Scientist: The target is a response regulatory domain-containing protein from unclassified Planctomycetota: MVSEQKRILAVDDNGAMLKVVRFTLERAGFHVTTARNGREAWDLLQREDFDLVLTDYQMPEMTGETLSRRMREVERLRDVPIIILSAKGLEINLDRLLAELKIHEIVLKPFSPSGLVATVEACLDKEARVV

The starting binder is this nanobody: QVQLQESGGGLVQAGDSLRLSCAASGRTSAIATMGWFRQAPGKEREFVAASSWSTYYADSVKGRFTISRNNAKNTVYLQMNSLKPEDTAVYYCVASYQYIYSAVGRSALYRYWGQGTQVTVSS

Structure prediction before any mutation:
Amino acid sequence: MVSEQKRILAVDDNGAMLKVVRFTLERAGFHVTTARNGREAWDLLQREDFDLVLTDYQMPEMTGETLSRRMREVERLRDVPIIILSAKGLEINLDRLLAELKIHEIVLKPFSPSGLVATVEACLDKEARVV
Amino acid sequence: QVQLQESGGGLVQAGDSLRLSCAASGRTSAIATMGWFRQAPGKEREFVAASSWSTYYADSVKGRFTISRNNAKNTVYLQMNSLKPEDTAVYYCVASYQYIYSAVGRSALYRYWGQGTQVTVSS
Repeated sequence: MVSEQKRILAVDDNGAMLKVVRFTLERAGFHVTTARNGREAWDLLQREDFDLVLTDYQMPEMTGETLSRRMREVERLRDVPIIILSAKGLEINLDRLLAELKIHEIVLKPFSPSGLVATVEACLDKEARVV
Repeated sequence: QVQLQESGGGLVQAGDSLRLSCAASGRTSAIATMGWFRQAPGKEREFVAASSWSTYYADSVKGRFTISRNNAKNTVYLQMNSLKPEDTAVYYCVASYQYIYSAVGRSALYRYWGQGTQVTVSS
């Protein structure tokens, strides 16, 4: 069986976090492109196709919520899976993000590396969430 | 993919004990959190207990319920002592690939849910 390598855009203004995410996902066989903010991520999304976007929730200028909203407004990007990575699990309105922006998963920091890989794989397999 | 199967529910008298079990199958090595929610008739689902980075309990069950986990069997247990009529509910086993920390009460953070097992406590 031959499968094309899945392409992930990882977005976080914390460079150390991006290195951990990249290392974790590349070891699992994914192609990872990184962006340090929402503007850079948006520019990449205009030029390249990605199978999944993994984005931090709080970033300067353009938050992960804002980036996600913009993606849902563009037909080509409307169905691209989005995972939000956040340190702020108690403060996020999870129901709204999941329902309104079709966010596939919210992963809290610090995360389990094997759990992150499993989460990404579940989202790429279009596994339905039970709400 | 993870499948969860609860067992151990039933009808008991107030003051009795019950032990619920939940066996996980599928991709169980990636599971970081297992726990329990419950839903009483006419009410929203509420958090009961979770085994995650640490062990967490809802205030309403602290001191009466104990969660434990056997990772070799991929099973989580809920020992429920001193049961009260207000504990009557469908109890759902839940799991996540992630640690959830103090946000354990937020049902949206759990990707996997069992079918539920009924617990009825009569007075």

Where do they meet?

Colleague: Mainly along the nanobody's CDR3 loop, which spans target residues from the loop at G89, across the strand at E105 to K109, to the helix carrying G115 and A118 and the tail beyond. Numbering is sequential along each chain, not by an antibody scheme. All structures and outcomes here are computed predictions, not measurements.

Scientist: With that design as the baseline, what does A103G/G105Q do?

Colleague: Binder A103 rests against target L90, while G105 has no steady partner. The pair comes out behind in the prediction. Both new residues only graze L90. Losing alanine's methyl group may cost packing, but either substitution could be responsible.

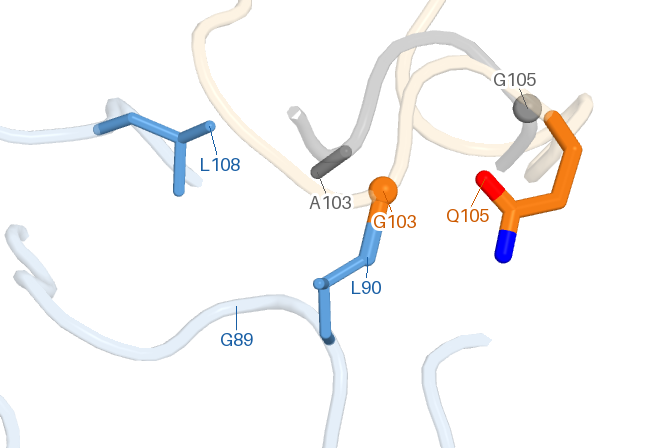
A103G/G105Q near target G89, L90 and L108, with old side chains gray, new ones orange and target residues blue. Each close-up shows one of several predicted models, with close polar atoms joined by dashes; only those that persist from model to model count as bonds in the text.

Scientist: What about I100E/R106L?

Colleague: Binder I100 brushes target L108. R106 hydrogen-bonds to the target backbone at G89, L90 and I92 and lies against L94. This trial falls far behind, with no reliable binding pose. Leucine cannot replace arginine's side-chain hydrogen bonds, a plausible cause, though the new glutamate may also hurt.

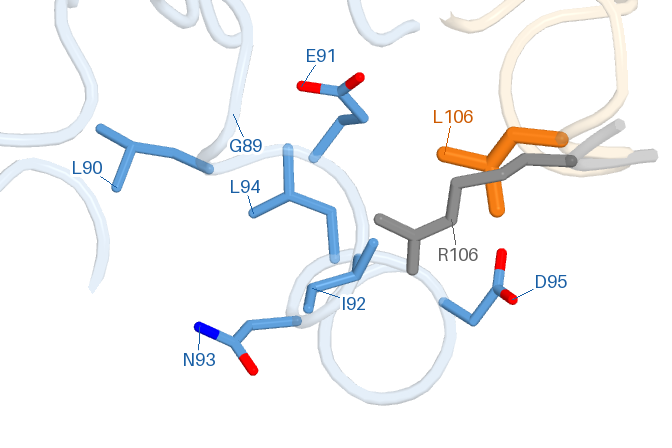
R106L beside the target stretch from G89 to D95.

Scientist: And I100Y alone?

Colleague: Replacing that lightly touching isoleucine puts the design behind in the prediction. Tyrosine does pack against target L108, and packing grows elsewhere, but binder Q98 loses its hydrogen bonds to target G115 and T119, and binder Y101 its bond to target P110. The bulky ring may nudge its neighbours out of position.

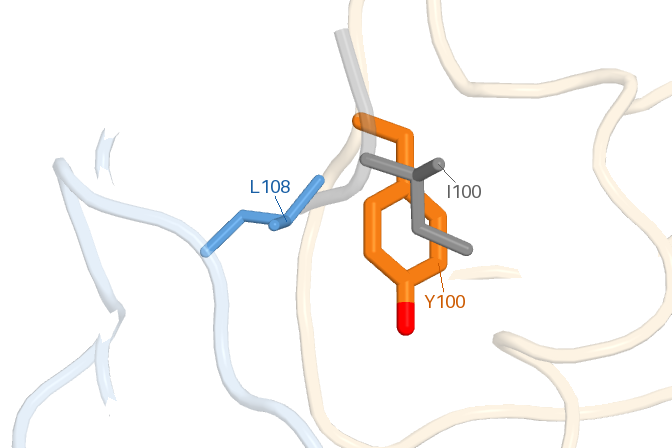
I100Y next to target L108.

Scientist: How does Y97L fare?

Colleague: Binder Y97 lies on G115 and A118 of the target helix. With leucine, the design comes out far behind and cannot be placed confidently. Such small target residues leave a shallow surface, which a flat ring probably covers better than a branched side chain.

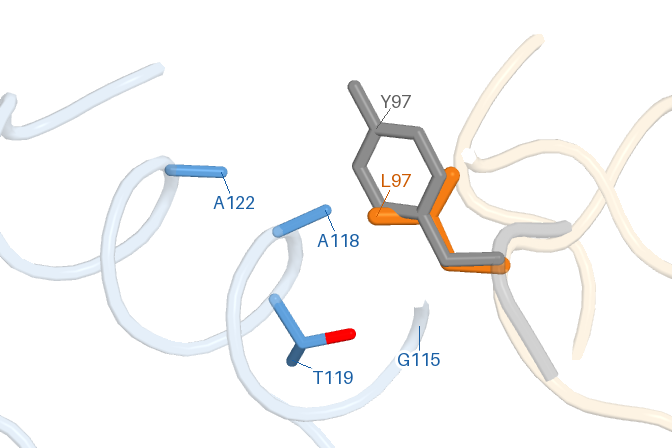
Y97L laid onto the earlier design's pose, by target G115, A118, T119 and A122.

Scientist: What happens next door with Q98H?

Colleague: The glutamine touches target V107 and hydrogen-bonds to T119 and the G115 backbone. The prediction is about level, so the baseline stays. Histidine keeps the T119 bond and packs more broadly, but the binder loses polar links to target E127 and R129. The gains and losses may cancel.

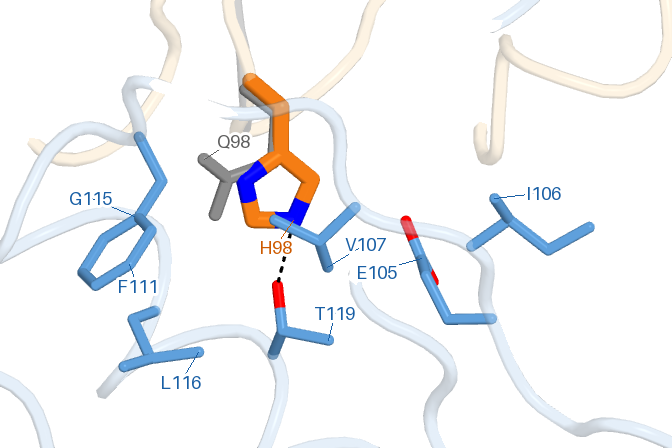
Q98H among target E105, V107, G115 and T119.

Scientist: And R111L?

Colleague: Binder R111 forms salt bridges with target E105 and E127 and leans on A122, although the target's positive R129 is close. Leucine lands far behind, without a dependable pose. Pairing with the acidic residues seems to outweigh any repulsion from R129.

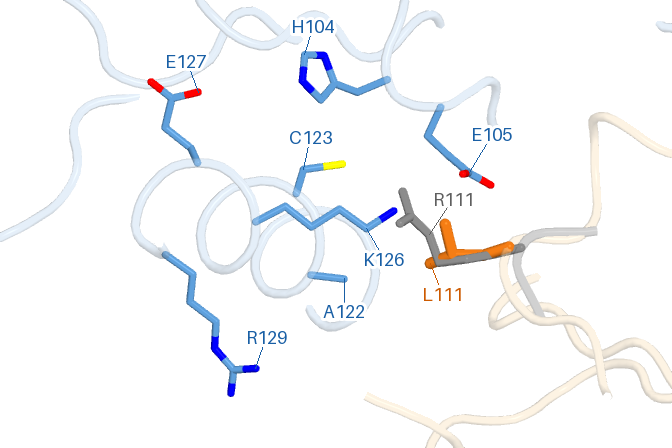
R111L with target E105, A122, E127 and R129.

Scientist: What does S102D do?

Colleague: The serine only skims target L90. Aspartate comes out ahead in the prediction, and S102D joins the baseline. The new side chain sits more fully against L90, but no salt bridge appears, so the contacts do not explain why a negative charge would suit this spot.

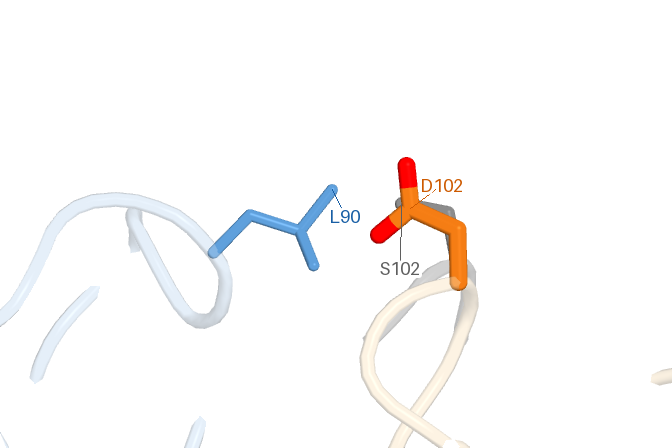
S102D beside target L90.

Scientist: On that baseline, what about Y97E?

Colleague: The tyrosine still covers target G115 and A118. The prediction puts glutamate far behind and gives no trustworthy pose. As with leucine, the ring is gone, and burying a charge against this nonpolar patch would probably add a penalty.

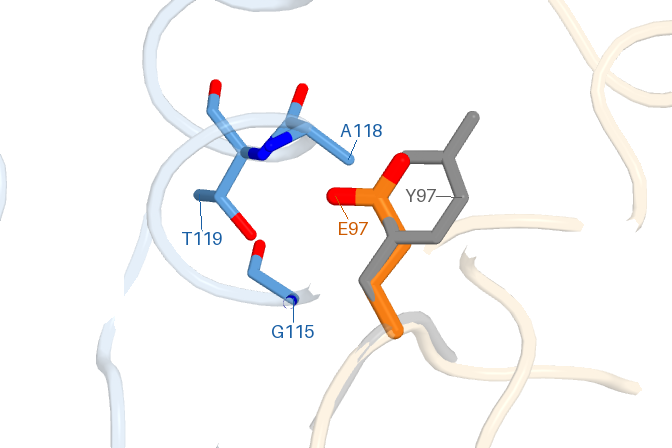
Y97E laid onto the earlier design's pose, near target G115, A118 and T119.

Scientist: How about L109H?

Colleague: Binder L109 nestles against target L94 and I106. This substitution also comes out far behind, leaving the binding mode unresolved. Both partners are aliphatic, so a polar, rigid imidazole is likely a poor replacement for leucine.

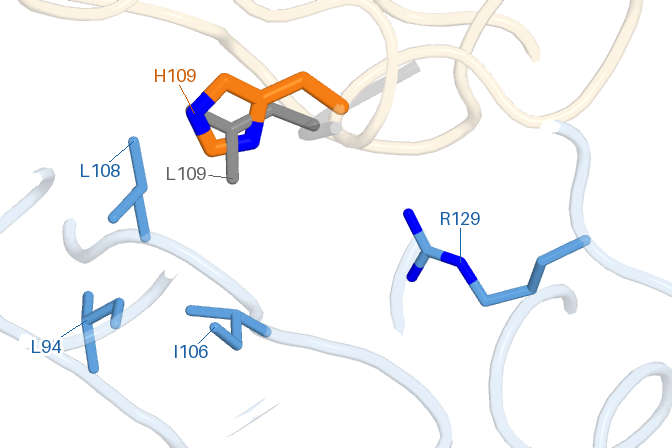
L109H near target L94, I106, L108 and R129.

Scientist: What comes of Q98N/I100L?

Colleague: In this baseline, binder Q98 touches target V107 and G115 and bonds to the backbone of S112 and G115, while binder I100 grazes target L108. The pair comes out ahead, and both are carried forward. Asparagine keeps the V107 contact and hydrogen-bonds to target E105 and T119; leucine still only grazes L108. Binder R111 trades its salt bridge with target E127 for a bond to the H104 backbone, and binder A103 leaves target L90. The shorter amide may fit its polar partners better, but neither substitution is tested alone.

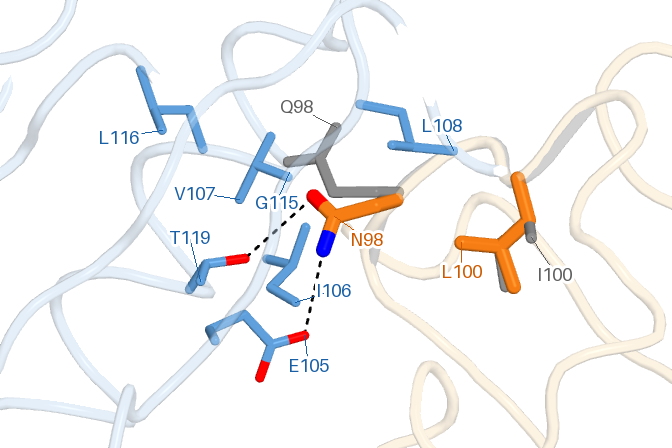
Q98N/I100L with target E105, V107, L108 and T119.

Scientist: And L100Y/R111G?

Colleague: Binder L100 has just that light contact, whereas R111 pairs with target E105, bonds to the backbone of H104 and E127, and touches A122. The variant drops far behind, with no convincing pose. Tyrosine at 100 and removal of this arginine are each unfavourable in earlier trials, so both may contribute.

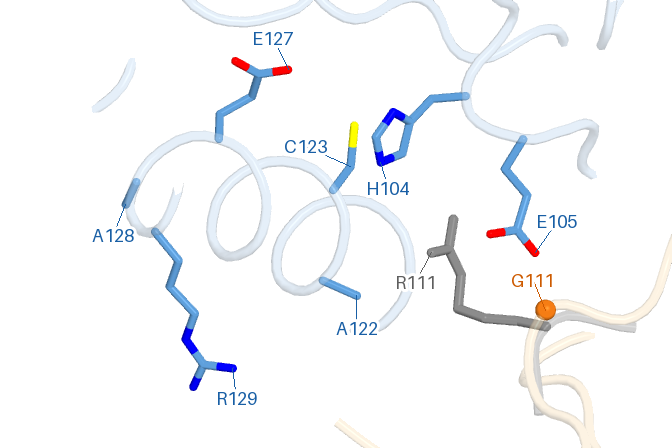
R111G near target H104, E105, A122 and E127.

Scientist: What about Y97W/N98A?

Colleague: Binder Y97 sits on target G115 and A118, and N98 bonds to target E105 and T119. Together the substitutions come out far behind in the prediction, and the complex is uncertain. Tryptophan may be too large, and alanine cannot make asparagine's side-chain bonds; this trial cannot separate the two.

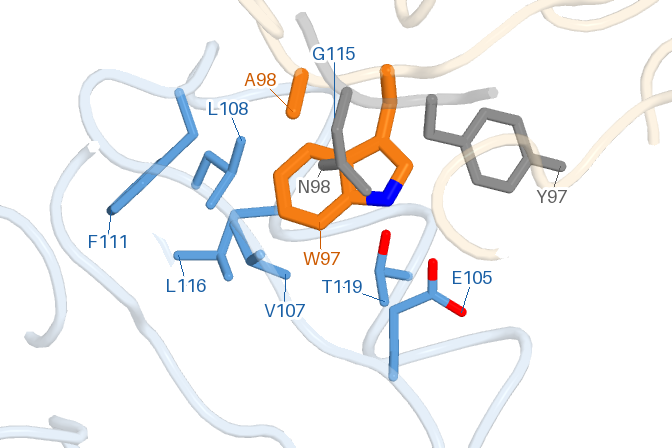
Y97W/N98A among target E105, V107, G115 and T119.

Scientist: Over in CDR1, what does R27P do?

Colleague: The arginine forms a salt bridge with target E121 and touches A118. Proline comes out roughly even and is not kept. It has no steady target contact, while binder A30 gains one with target S114 and binder R111 loses target A122. The salt bridge appears dispensable, perhaps because water competes well for those charges.

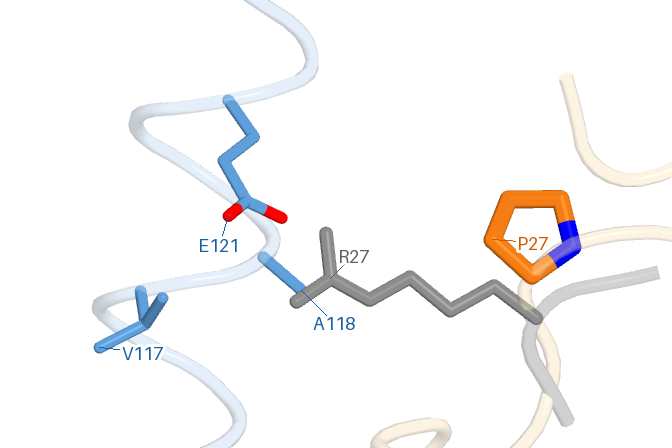
R27P by target V117, A118 and E121.

Scientist: And Y110F?

Colleague: Binder Y110 makes only glancing contact with target R129 and V130. The prediction is essentially unchanged, and the baseline keeps tyrosine. Phenylalanine has no lasting partner on the target, and binder R111 again slips off target A122. The hydroxyl seems to contribute little.

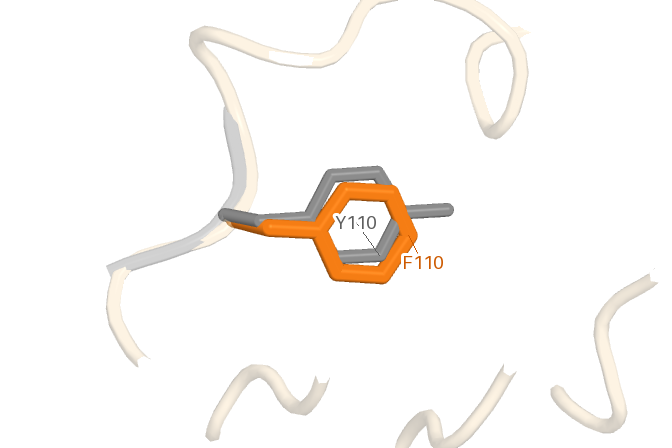
Y110F, with no target residue close enough to be drawn.

Scientist: How does Y97G/Y101F turn out?

Colleague: Binder Y97 covers the target helix, and Y101 lies against target L108 and P110, hydrogen-bonding to the P110 backbone. The design ends up far behind, with no pose to trust. Given the other substitutions at 97, losing that ring could be enough, so little can be concluded about the hydroxyl at 101.

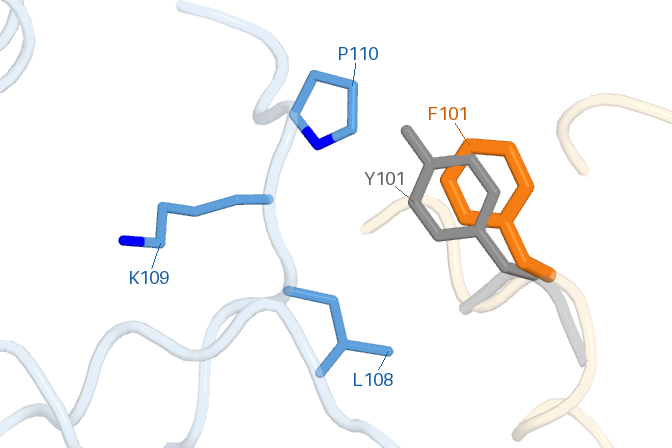
Y101F laid onto the earlier design's pose, beside target L108, K109 and P110.

Scientist: What about R27P/Y101K?

Colleague: This replaces the arginine paired with target E121 and the tyrosine on target L108 and P110. It comes out far behind in the prediction. Neither new residue holds a target contact; binder N98 exchanges its bonds to target E105 and T119 for one to the I106 backbone, and binder Y97 shifts from target G115 to T119. Since R27P alone is level, Y101K is the likelier cause, perhaps because the ring helps position the loop.

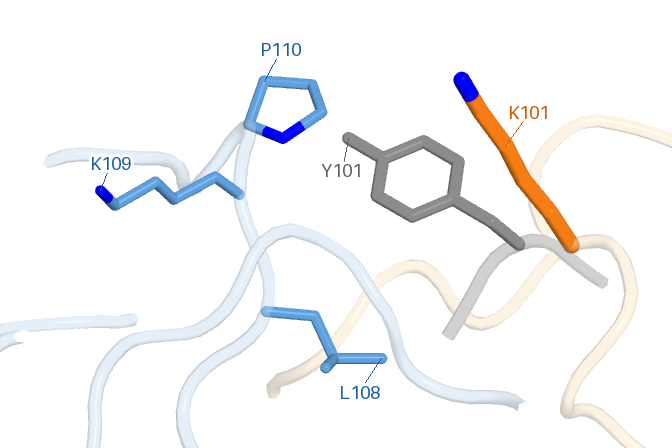
Y101K with target L108, K109 and P110.

Scientist: What does A103M do?

Colleague: The alanine now touches target G89. Methionine comes out ahead and enters the baseline. It reaches target L94 and L108, suggesting that a long, flexible, nonpolar side chain fills space alanine cannot. Binder Y101 adds contact with target K88, and binder D102 leaves target L90 to bond with the G89 backbone. Binder R106 loses its own bond to G89, and binder Q1 its contact with target E127.

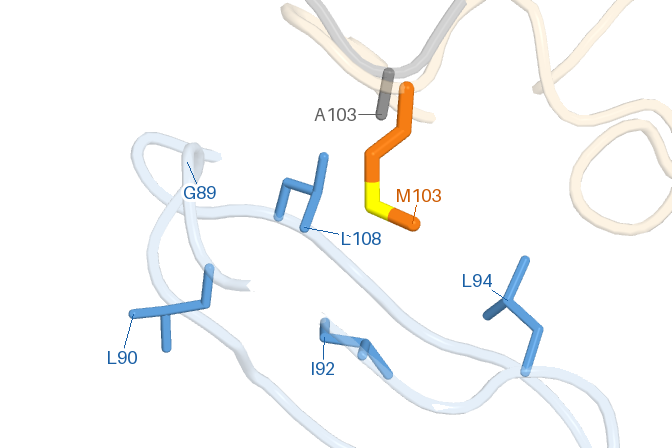
A103M among target G89, L90, I92, L94 and L108.

Scientist: And L109P/R111T?

Colleague: Binder L109 rests on target L94 and I106, while R111 pairs with target E105 and touches A122. The prediction places this variant far behind. Proline retains only L94, and threonine offers E105 a hydrogen bond in place of the salt bridge. Reduced packing, lost charge pairing and proline's backbone constraint could all play a part.

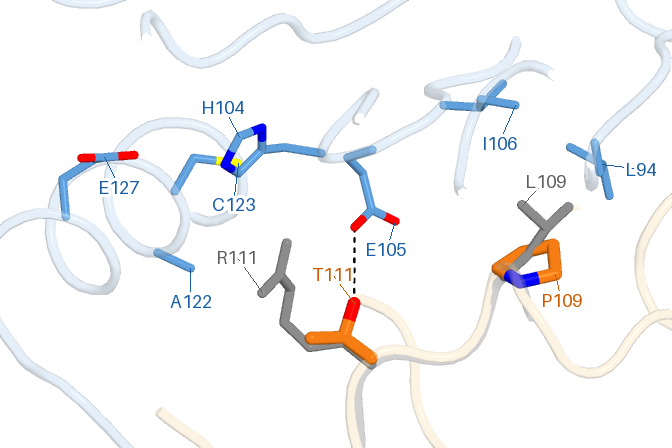
L109P/R111T near target L94, E105, I106 and A122.

Scientist: Which design is best overall?

Colleague: The one carrying Q98N/I100L/S102D/A103M, which comes out far ahead of the start in the prediction and has a confidently modelled interface: QVQLQESGGGLVQAGDSLRLSCAASGRTSAIATMGWFRQAPGKEREFVAASSWSTYYADSVKGRFTISRNNAKNTVYLQMNSLKPEDTAVYYCVASYNYLYDMVGRSALYRYWGQGTQVTVSS

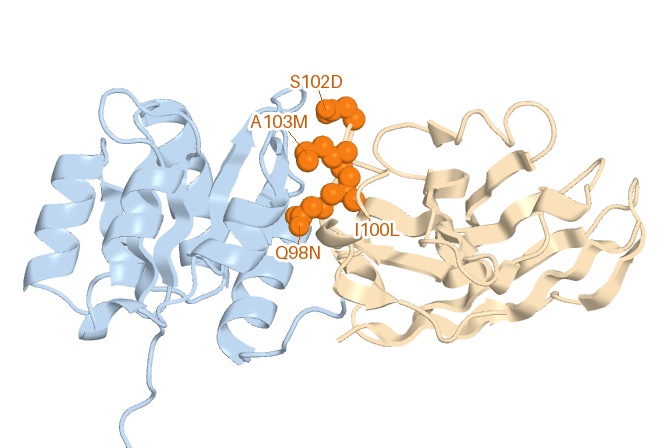
The whole final complex, with the target pale blue, the binder pale orange and the side chains of Q98N/I100L/S102D/A103M as orange spheres.

Scientist: So what does this target want from a binder?

Colleague: The predictions favour a CDR3 that combines nonpolar packing with well-placed polar groups. For packing, they favour tyrosine at binder 97 over target G115 and A118, leucine at 109 against target L94 and I106, methionine at 103 reaching target L94 and L108, and probably tyrosine at 101 on target P110.

On the polar side, they favour arginine at binder 111 facing target E105, and aspartate at 102 by the target's G89 loop. Asparagine at 98, bonding to target E105 and T119, is favoured together with leucine at 100. Binder R106 looks worth keeping too, though that evidence comes from a paired substitution.

Binder positions 27 and 110 tolerate the substitutions tried. The predictions argue against replacing Y97, removing the charge at 111, or putting histidine at 109 or tyrosine at 100, where extra packing comes with the loss of neighbouring hydrogen bonds.